Refining a minibinder against a mayfly peptidyl-tRNA hydrolase

The target, peptidyl-tRNA hydrolase from Cloeon dipterum: MALVVRTDLQMKKGKIAAQCCHAAVGCYRQALRDTPELLAKWEMVGEPKIVLKCESELDMFDLHAKAMTLGFNTVLIRDAGHTQVAPGTVTALGVGPGEVESLVKGLKLL

The starting binder, 87 residues long: MSDELIREIVDFLEDYGQEIADAIGNMTVRVSIEGDRISASVSANGKSFRESASISDDDSRKRVILRGLLAVFDALQEALREKRRSQ

The site centers on a target helix carrying Phe61, His64, Ala65, Met68 and Thr69, beside strand residues Thr74, Leu76 and Arg78. Arg33 and Asp34 form a charged edge. The binder starts with its second helix lying across this surface and its first helix touching one side. All structures here are computed, as is every verdict on whether a swap helps binding; nothing is measured.

Each step is made on the best design so far and compared with it. Swapped residues are always the binder's.

Step 1. Ala23 to Thr changes a first-helix residue that rests against target Thr69. The variant is predicted to bind far more weakly and is dropped. It has no reliable docked position. Threonine branches right next to the backbone, which may suit this helical contact poorly.

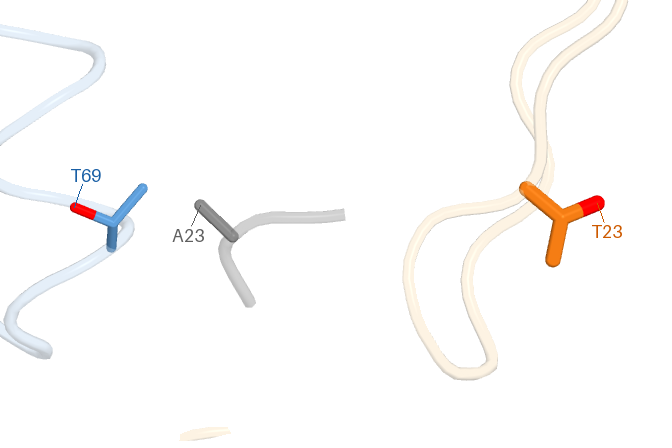
Ala23 to Thr, laid onto the earlier design's pose near target Thr69, with the old side chain gray, the new one orange and target residues blue. Throughout, dashed lines are the polar contacts of just the one model drawn; the description keeps to bonds found in a majority of the models.

Step 2. Ala53 to Glu, on the third strand, comes with Phe73 to His, on the second helix. Ala53 has no stable target contact, while Phe73 sits among target Phe61, His64, Ala65, Met68 and Leu76. The pair is computed to be favorable and is carried forward. Glu53 forms a salt bridge with target Arg78. His73 keeps the same neighbors and hydrogen-bonds to target His64, as binder Gln77 now does too, though binder Tyr16 loses its bond to target Asp62. Better polar pairing probably helps, but neither swap can be credited alone.

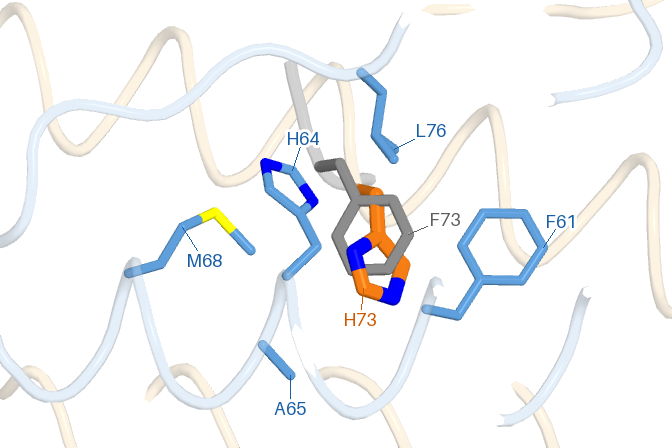
Phe73 to His among target Phe61, His64, Ala65, Met68 and Leu76.

Step 3. Arg67 to Tyr and Leu76 to Ile both fall on the second helix, where Arg67 grazes target Pro87 and Gly88 and binder Leu76 leans on target Met68. Predicted binding is about unchanged, so neither is adopted. Tyr67 finds no lasting partner and Ile76 still meets Met68, suggesting that either branched hydrocarbon serves there.

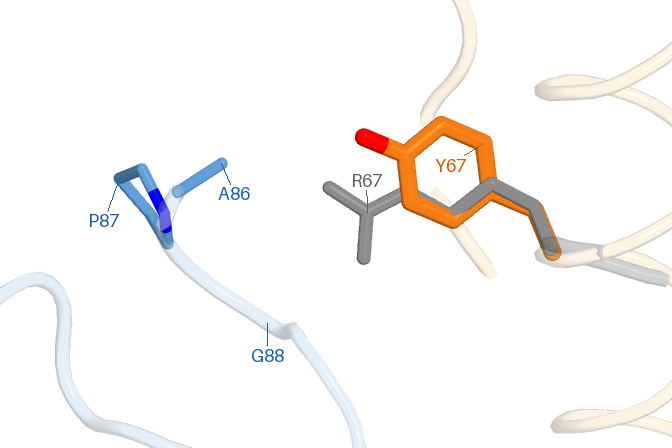
Arg67 to Tyr beside target Ala86, Pro87 and Gly88.

Step 4. Leu66 to Met is paired with His73 to Trp. Leu66 lies against target Glu57 and Leu58, and His73 occupies the pocket at target His64. This design scores far below the best so far and is set aside. The model cannot place it with confidence. Tryptophan's double ring may be too large for such an enclosed spot, though this step alone cannot separate the swaps.

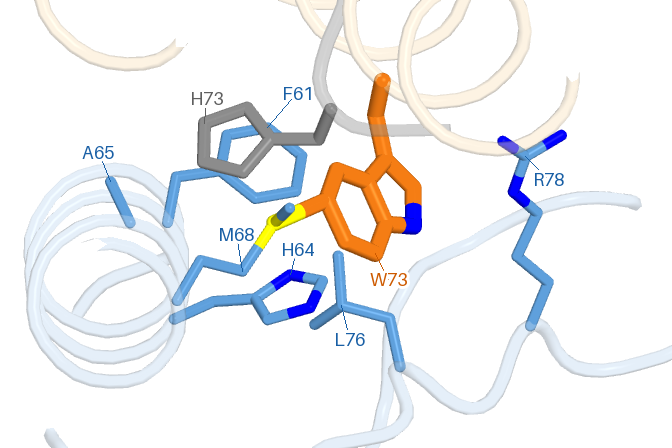
His73 to Trp with target Phe61, His64, Ala65, Met68, Leu76 and Arg78.

Step 5. Leu66 to Met, at the same contact, now comes with Gln77 to Ser. Gln77 hydrogen-bonds to target His64 and the backbone of target Thr74. The result scores about level, and the best design stands. Met66 keeps leucine's contacts, which points to Trp73 as the likely trouble in step 4. Ser77 only brushes target His64 and Met68, so the glutamine's bonds seem dispensable here.

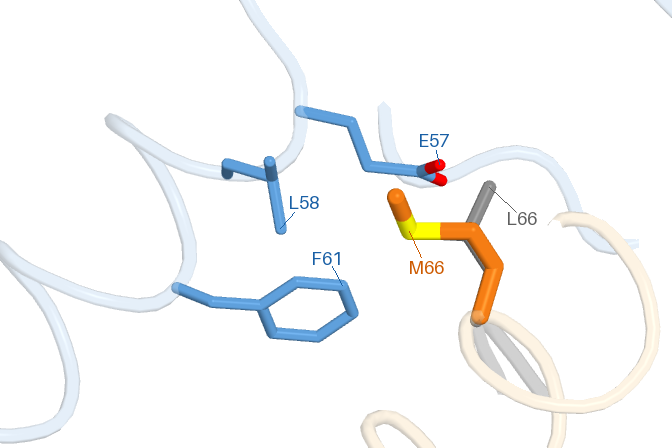
Leu66 to Met near target Glu57, Leu58 and Phe61.

Step 6. Arg85 to Leu alters the end of the second helix, which by now has no steady hold on the target. The swap is computed to be roughly neutral and is not kept. Leucine makes no lasting contact either, so this position probably contributes little.

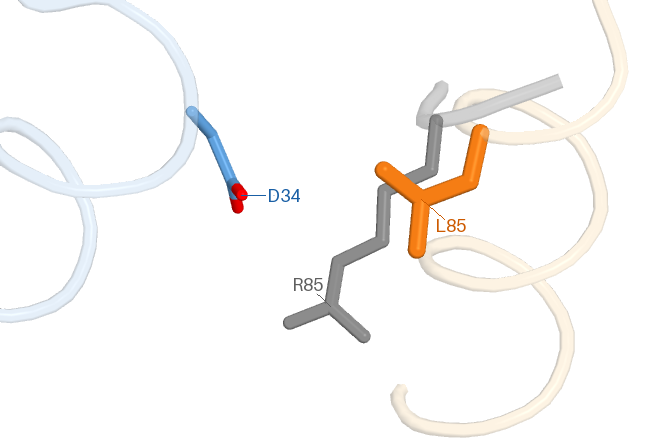
Arg85 to Leu with target Asp34.

Step 7. Leu69 to Glu replaces a second-helix side chain that presses on target Phe61. Binding is predicted to be much weaker, and Leu69 stays. Glu69 still reaches Phe61, but covering a carboxylate with an aromatic ring likely costs it water without supplying a partner. The nearby target Glu57 may repel it as well.

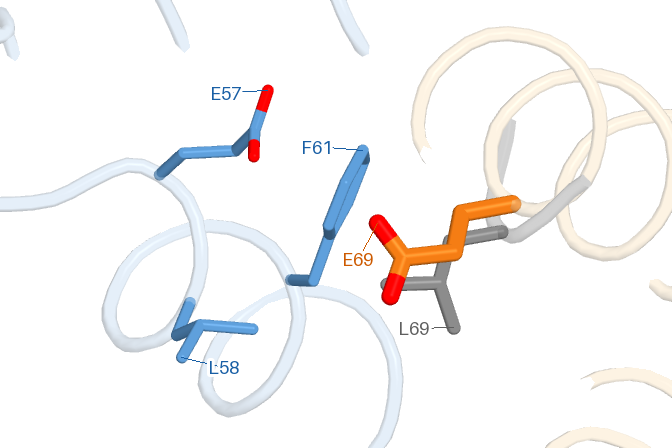
Leu69 to Glu near target Glu57, Leu58 and Phe61.

Step 8. Leu70 to Trp changes the next residue along, which touches target Phe61 and Arg78. The variant is predicted to bind more tightly and becomes the best design so far. Trp70 keeps both contacts and adds target Leu76 and Val90. Its broad ring probably covers nonpolar surface that leucine leaves open, and aromatic faces also sit well against arginine.

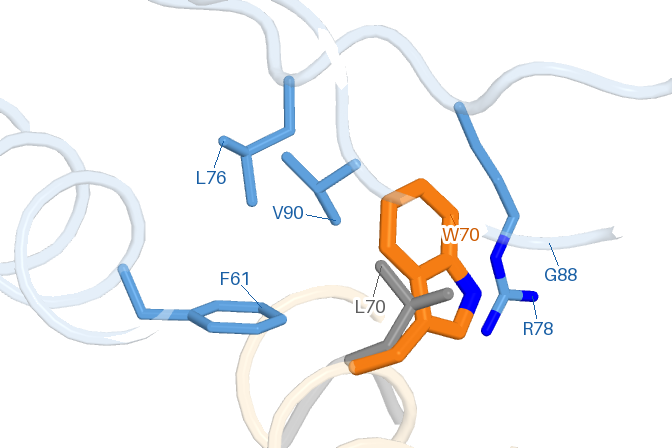
Leu70 to Trp with target Phe61, Leu76, Arg78, Gly88 and Val90.

Step 9. Ala23 to Ser is combined with Arg84 to Tyr. Ala23 meets target Thr69, and Arg84, late in the second helix, has a salt bridge to target Asp34. Together they are computed to be unfavorable and are discarded. Ser23 still touches Thr69, whereas Tyr84 merely skims target Gly71. The lost charge pair could be responsible, as could serine's lower preference for helices.

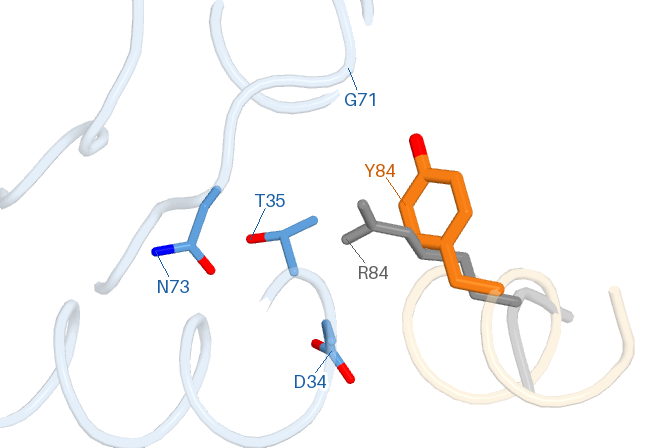
Arg84 to Tyr near target Asp34, Thr35, Gly71 and Asn73.

Step 10. Leu76 to Ala shortens a binder side chain resting on target Met68. It scores below the best design so far, so leucine remains. Alanine hardly reaches Met68, and binder Arg84 loses its bridge to target Asp34. Since isoleucine was tolerated in step 3, the position appears to need nonpolar bulk.

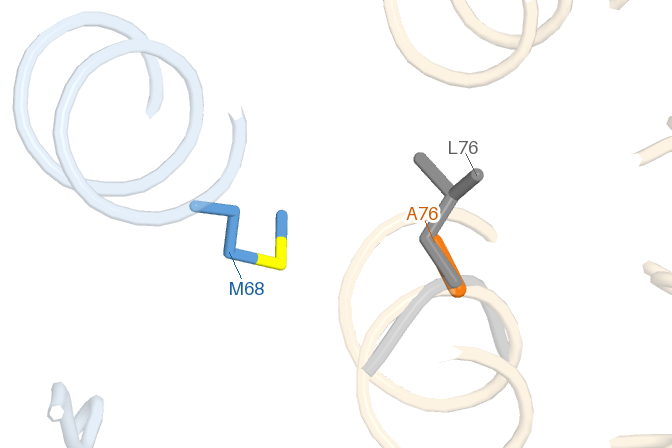
Binder Leu76 to Ala opposite target Met68.

Step 11. Leu69 to Tyr revisits the contact with target Phe61. Predicted binding hardly moves, and the swap is passed over. Tyr69 touches target Leu58 as well as Phe61. A ring evidently fits and, unlike glutamate, keeps the contact largely nonpolar, but the extra reach brings no clear gain.

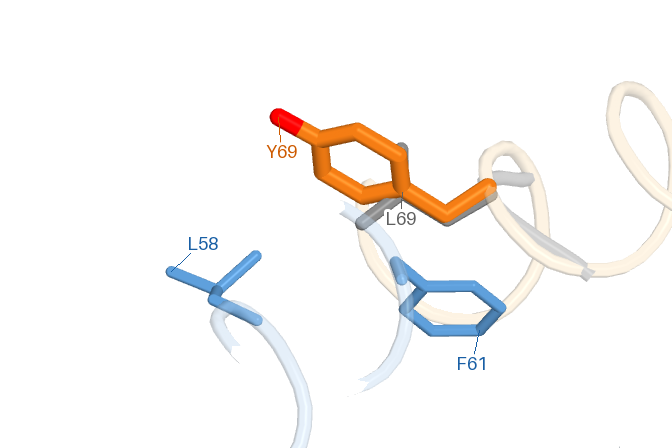
Leu69 to Tyr with target Leu58 and Phe61.

Step 12. Leu69 to Lys puts a positive charge at that same Phe61 contact. This is computed to be strongly unfavorable and goes no further. No dependable binding arrangement emerges. With both charge signs faring badly, the likely problem is burying any charge here.

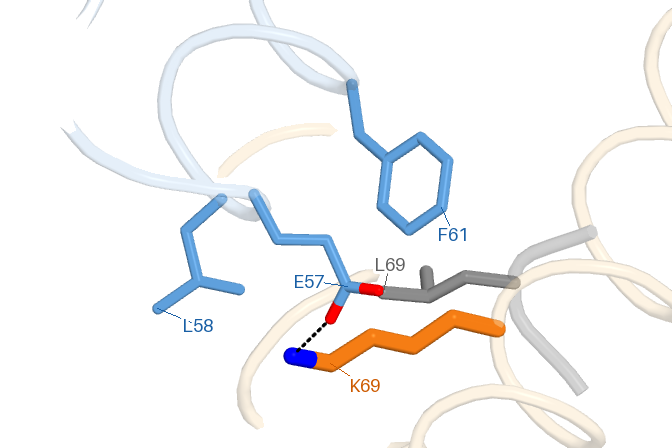
Leu69 to Lys near target Glu57, Leu58 and Phe61.

Step 13. Leu69 to Phe comes with Trp70 to Leu. Both old residues touch target Phe61, and Trp70 also spans target Leu76, Arg78 and Val90. The pair is predicted to bind more weakly and is not adopted. Phe69 adds target Leu58, much as tyrosine did, while Leu70 falls short of target Leu76. Given steps 8 and 11, losing the tryptophan is the likelier cause.

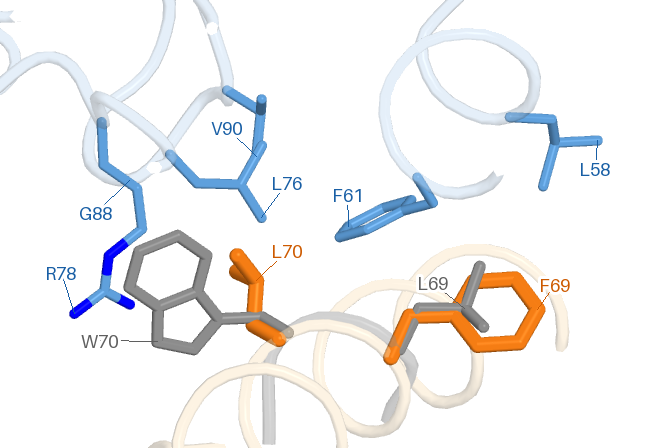
Leu69 to Phe and Trp70 to Leu with target Leu58, Phe61, Leu76, Arg78 and Val90.

Step 14. Gln77 to Leu and Arg81 to Lys both sit on the second helix. Gln77 bonds to target His64 and the Thr74 backbone, and Arg81 lies against target Arg33 despite their like charges. The design scores far below the best so far and is dropped. Leu77 meets target Met68, Lys81 shifts to target Gln30 while staying near Arg33, and binder Arg84 loses its salt bridge. Serine also lacked the glutamine's bonds, so their loss alone is an unlikely explanation. Leucine may cover polar groups, or lysine may sit less well than arginine beside Arg33.

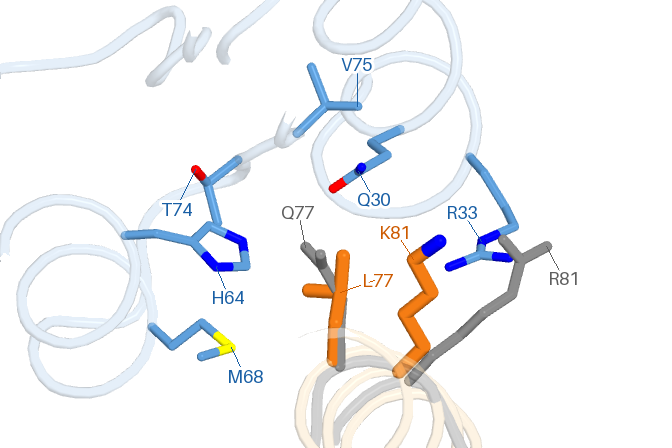
Gln77 to Leu and Arg81 to Lys with target Gln30, Arg33, His64, Met68 and Thr74.

Step 15. Arg37 to Glu reverses a charge on the second strand, at a residue with no stable target contact. Much weaker binding is predicted, so Arg37 stays. Glu37 makes no steady contact either, and the interface does not explain the result. An effect on the binder's own fold or overall charge is possible.

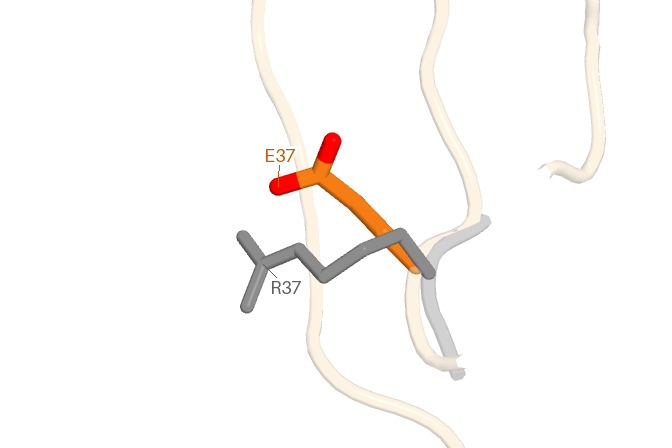
Arg37 to Glu, with no target residue close enough to be drawn.

Step 16. Tyr16 to Trp, on the first helix, accompanies Leu66 to Phe. Tyr16 lightly touches target Phe61, Asp62 and Ala65, and Leu66 rests on target Glu57 and Leu58. The combination is computed to be highly unfavorable and is left behind. Its placement on the target is uncertain. Either larger ring, or both, might crowd the target helix.

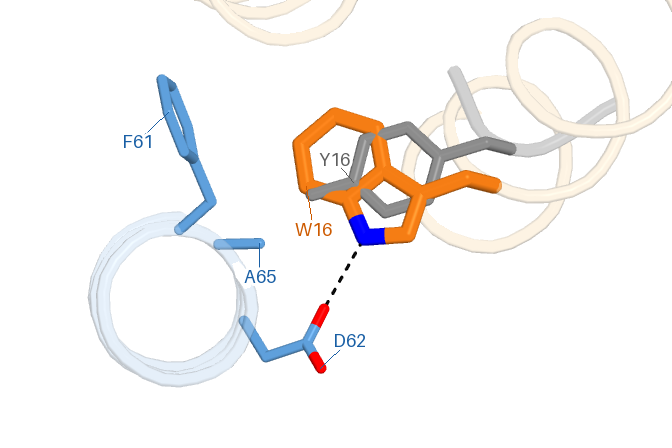
Tyr16 to Trp near target Phe61, Asp62 and Ala65.

Step 17. Ser43 to Thr, on the second strand, comes with Asp74 to Gln, on the second helix. Neither old residue has a lasting target contact. The pair scores above the best design so far and is carried forward. Thr43 stays clear and Gln74 only grazes target Leu76, so contacts explain little. Threonine suits strands and glutamine suits helices, which may steady the binder.

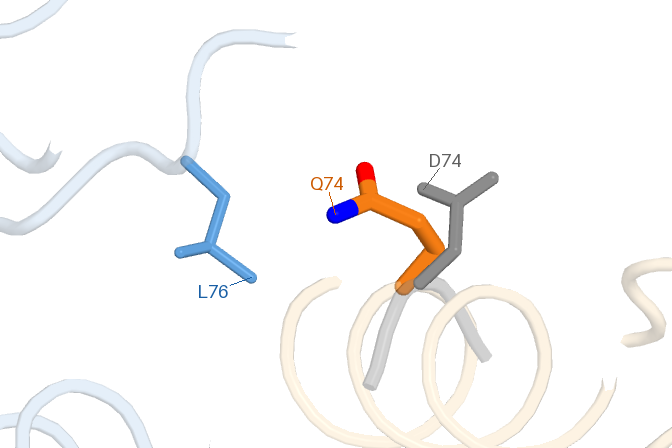
Asp74 to Gln near target Leu76.

Step 18. Ala23 to Lys is joined by Lys83 to Leu. Ala23 now just brushes target Thr69, and Lys83, on the second helix, has no steady target partner. Predicted binding stays about the same, and neither is kept. Lys23 lies against Thr69, while Leu83 remains uninvolved. A long, helix-friendly residue apparently fits at 23, so size alone is unlikely to explain step 1.

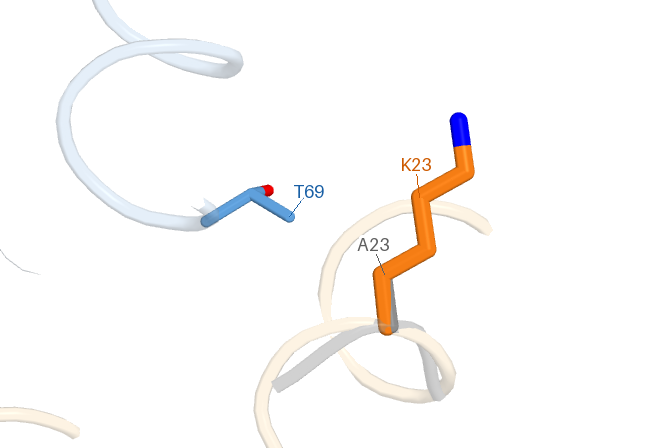
Ala23 to Lys beside target Thr69.

The best design overall comes from step 17 and carries Ser43 to Thr, Ala53 to Glu, Leu70 to Trp, Phe73 to His and Asp74 to Gln. It is predicted to bind far more tightly than the start, with a confidently modelled interface.

Its sequence: MSDELIREIVDFLEDYGQEIADAIGNMTVRVSIEGDRISASVTANGKSFRESESISDDDSRKRVILRGLWAVHQALQEALREKRRSQ

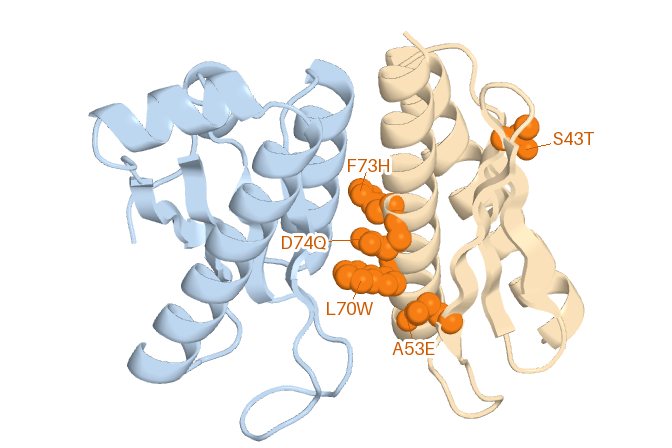
The whole final complex, with the target pale blue, the binder pale orange and side chains that differ from the start as orange spheres.

For this target, the predictions favor a helix that covers its Phe61 and Met68 with nonpolar side chains and pairs with the polar groups nearby. On the binder, that means leucine or tyrosine at 69, leucine or isoleucine at 76, and Leu80 also against target Met68. Tryptophan at 70, reaching target Leu76, Arg78 and Val90, is the clearest single gain. His73, bonded to target His64, and Glu53, paired with target Arg78, are favored together, as are Thr43 and Gln74. Binder Gln77 and Arg81 are best retained, the latter bridging to target Asp34 in the final model.

The predictions argue against either charge at binder position 69, alanine at 76, threonine at 23 and, for unclear reasons, glutamate at 37. On the weaker evidence of paired swaps, they also discourage tryptophan at 73, enlarging 16 and 66 together, Ser23 with Tyr84, and Leu77 with Lys81.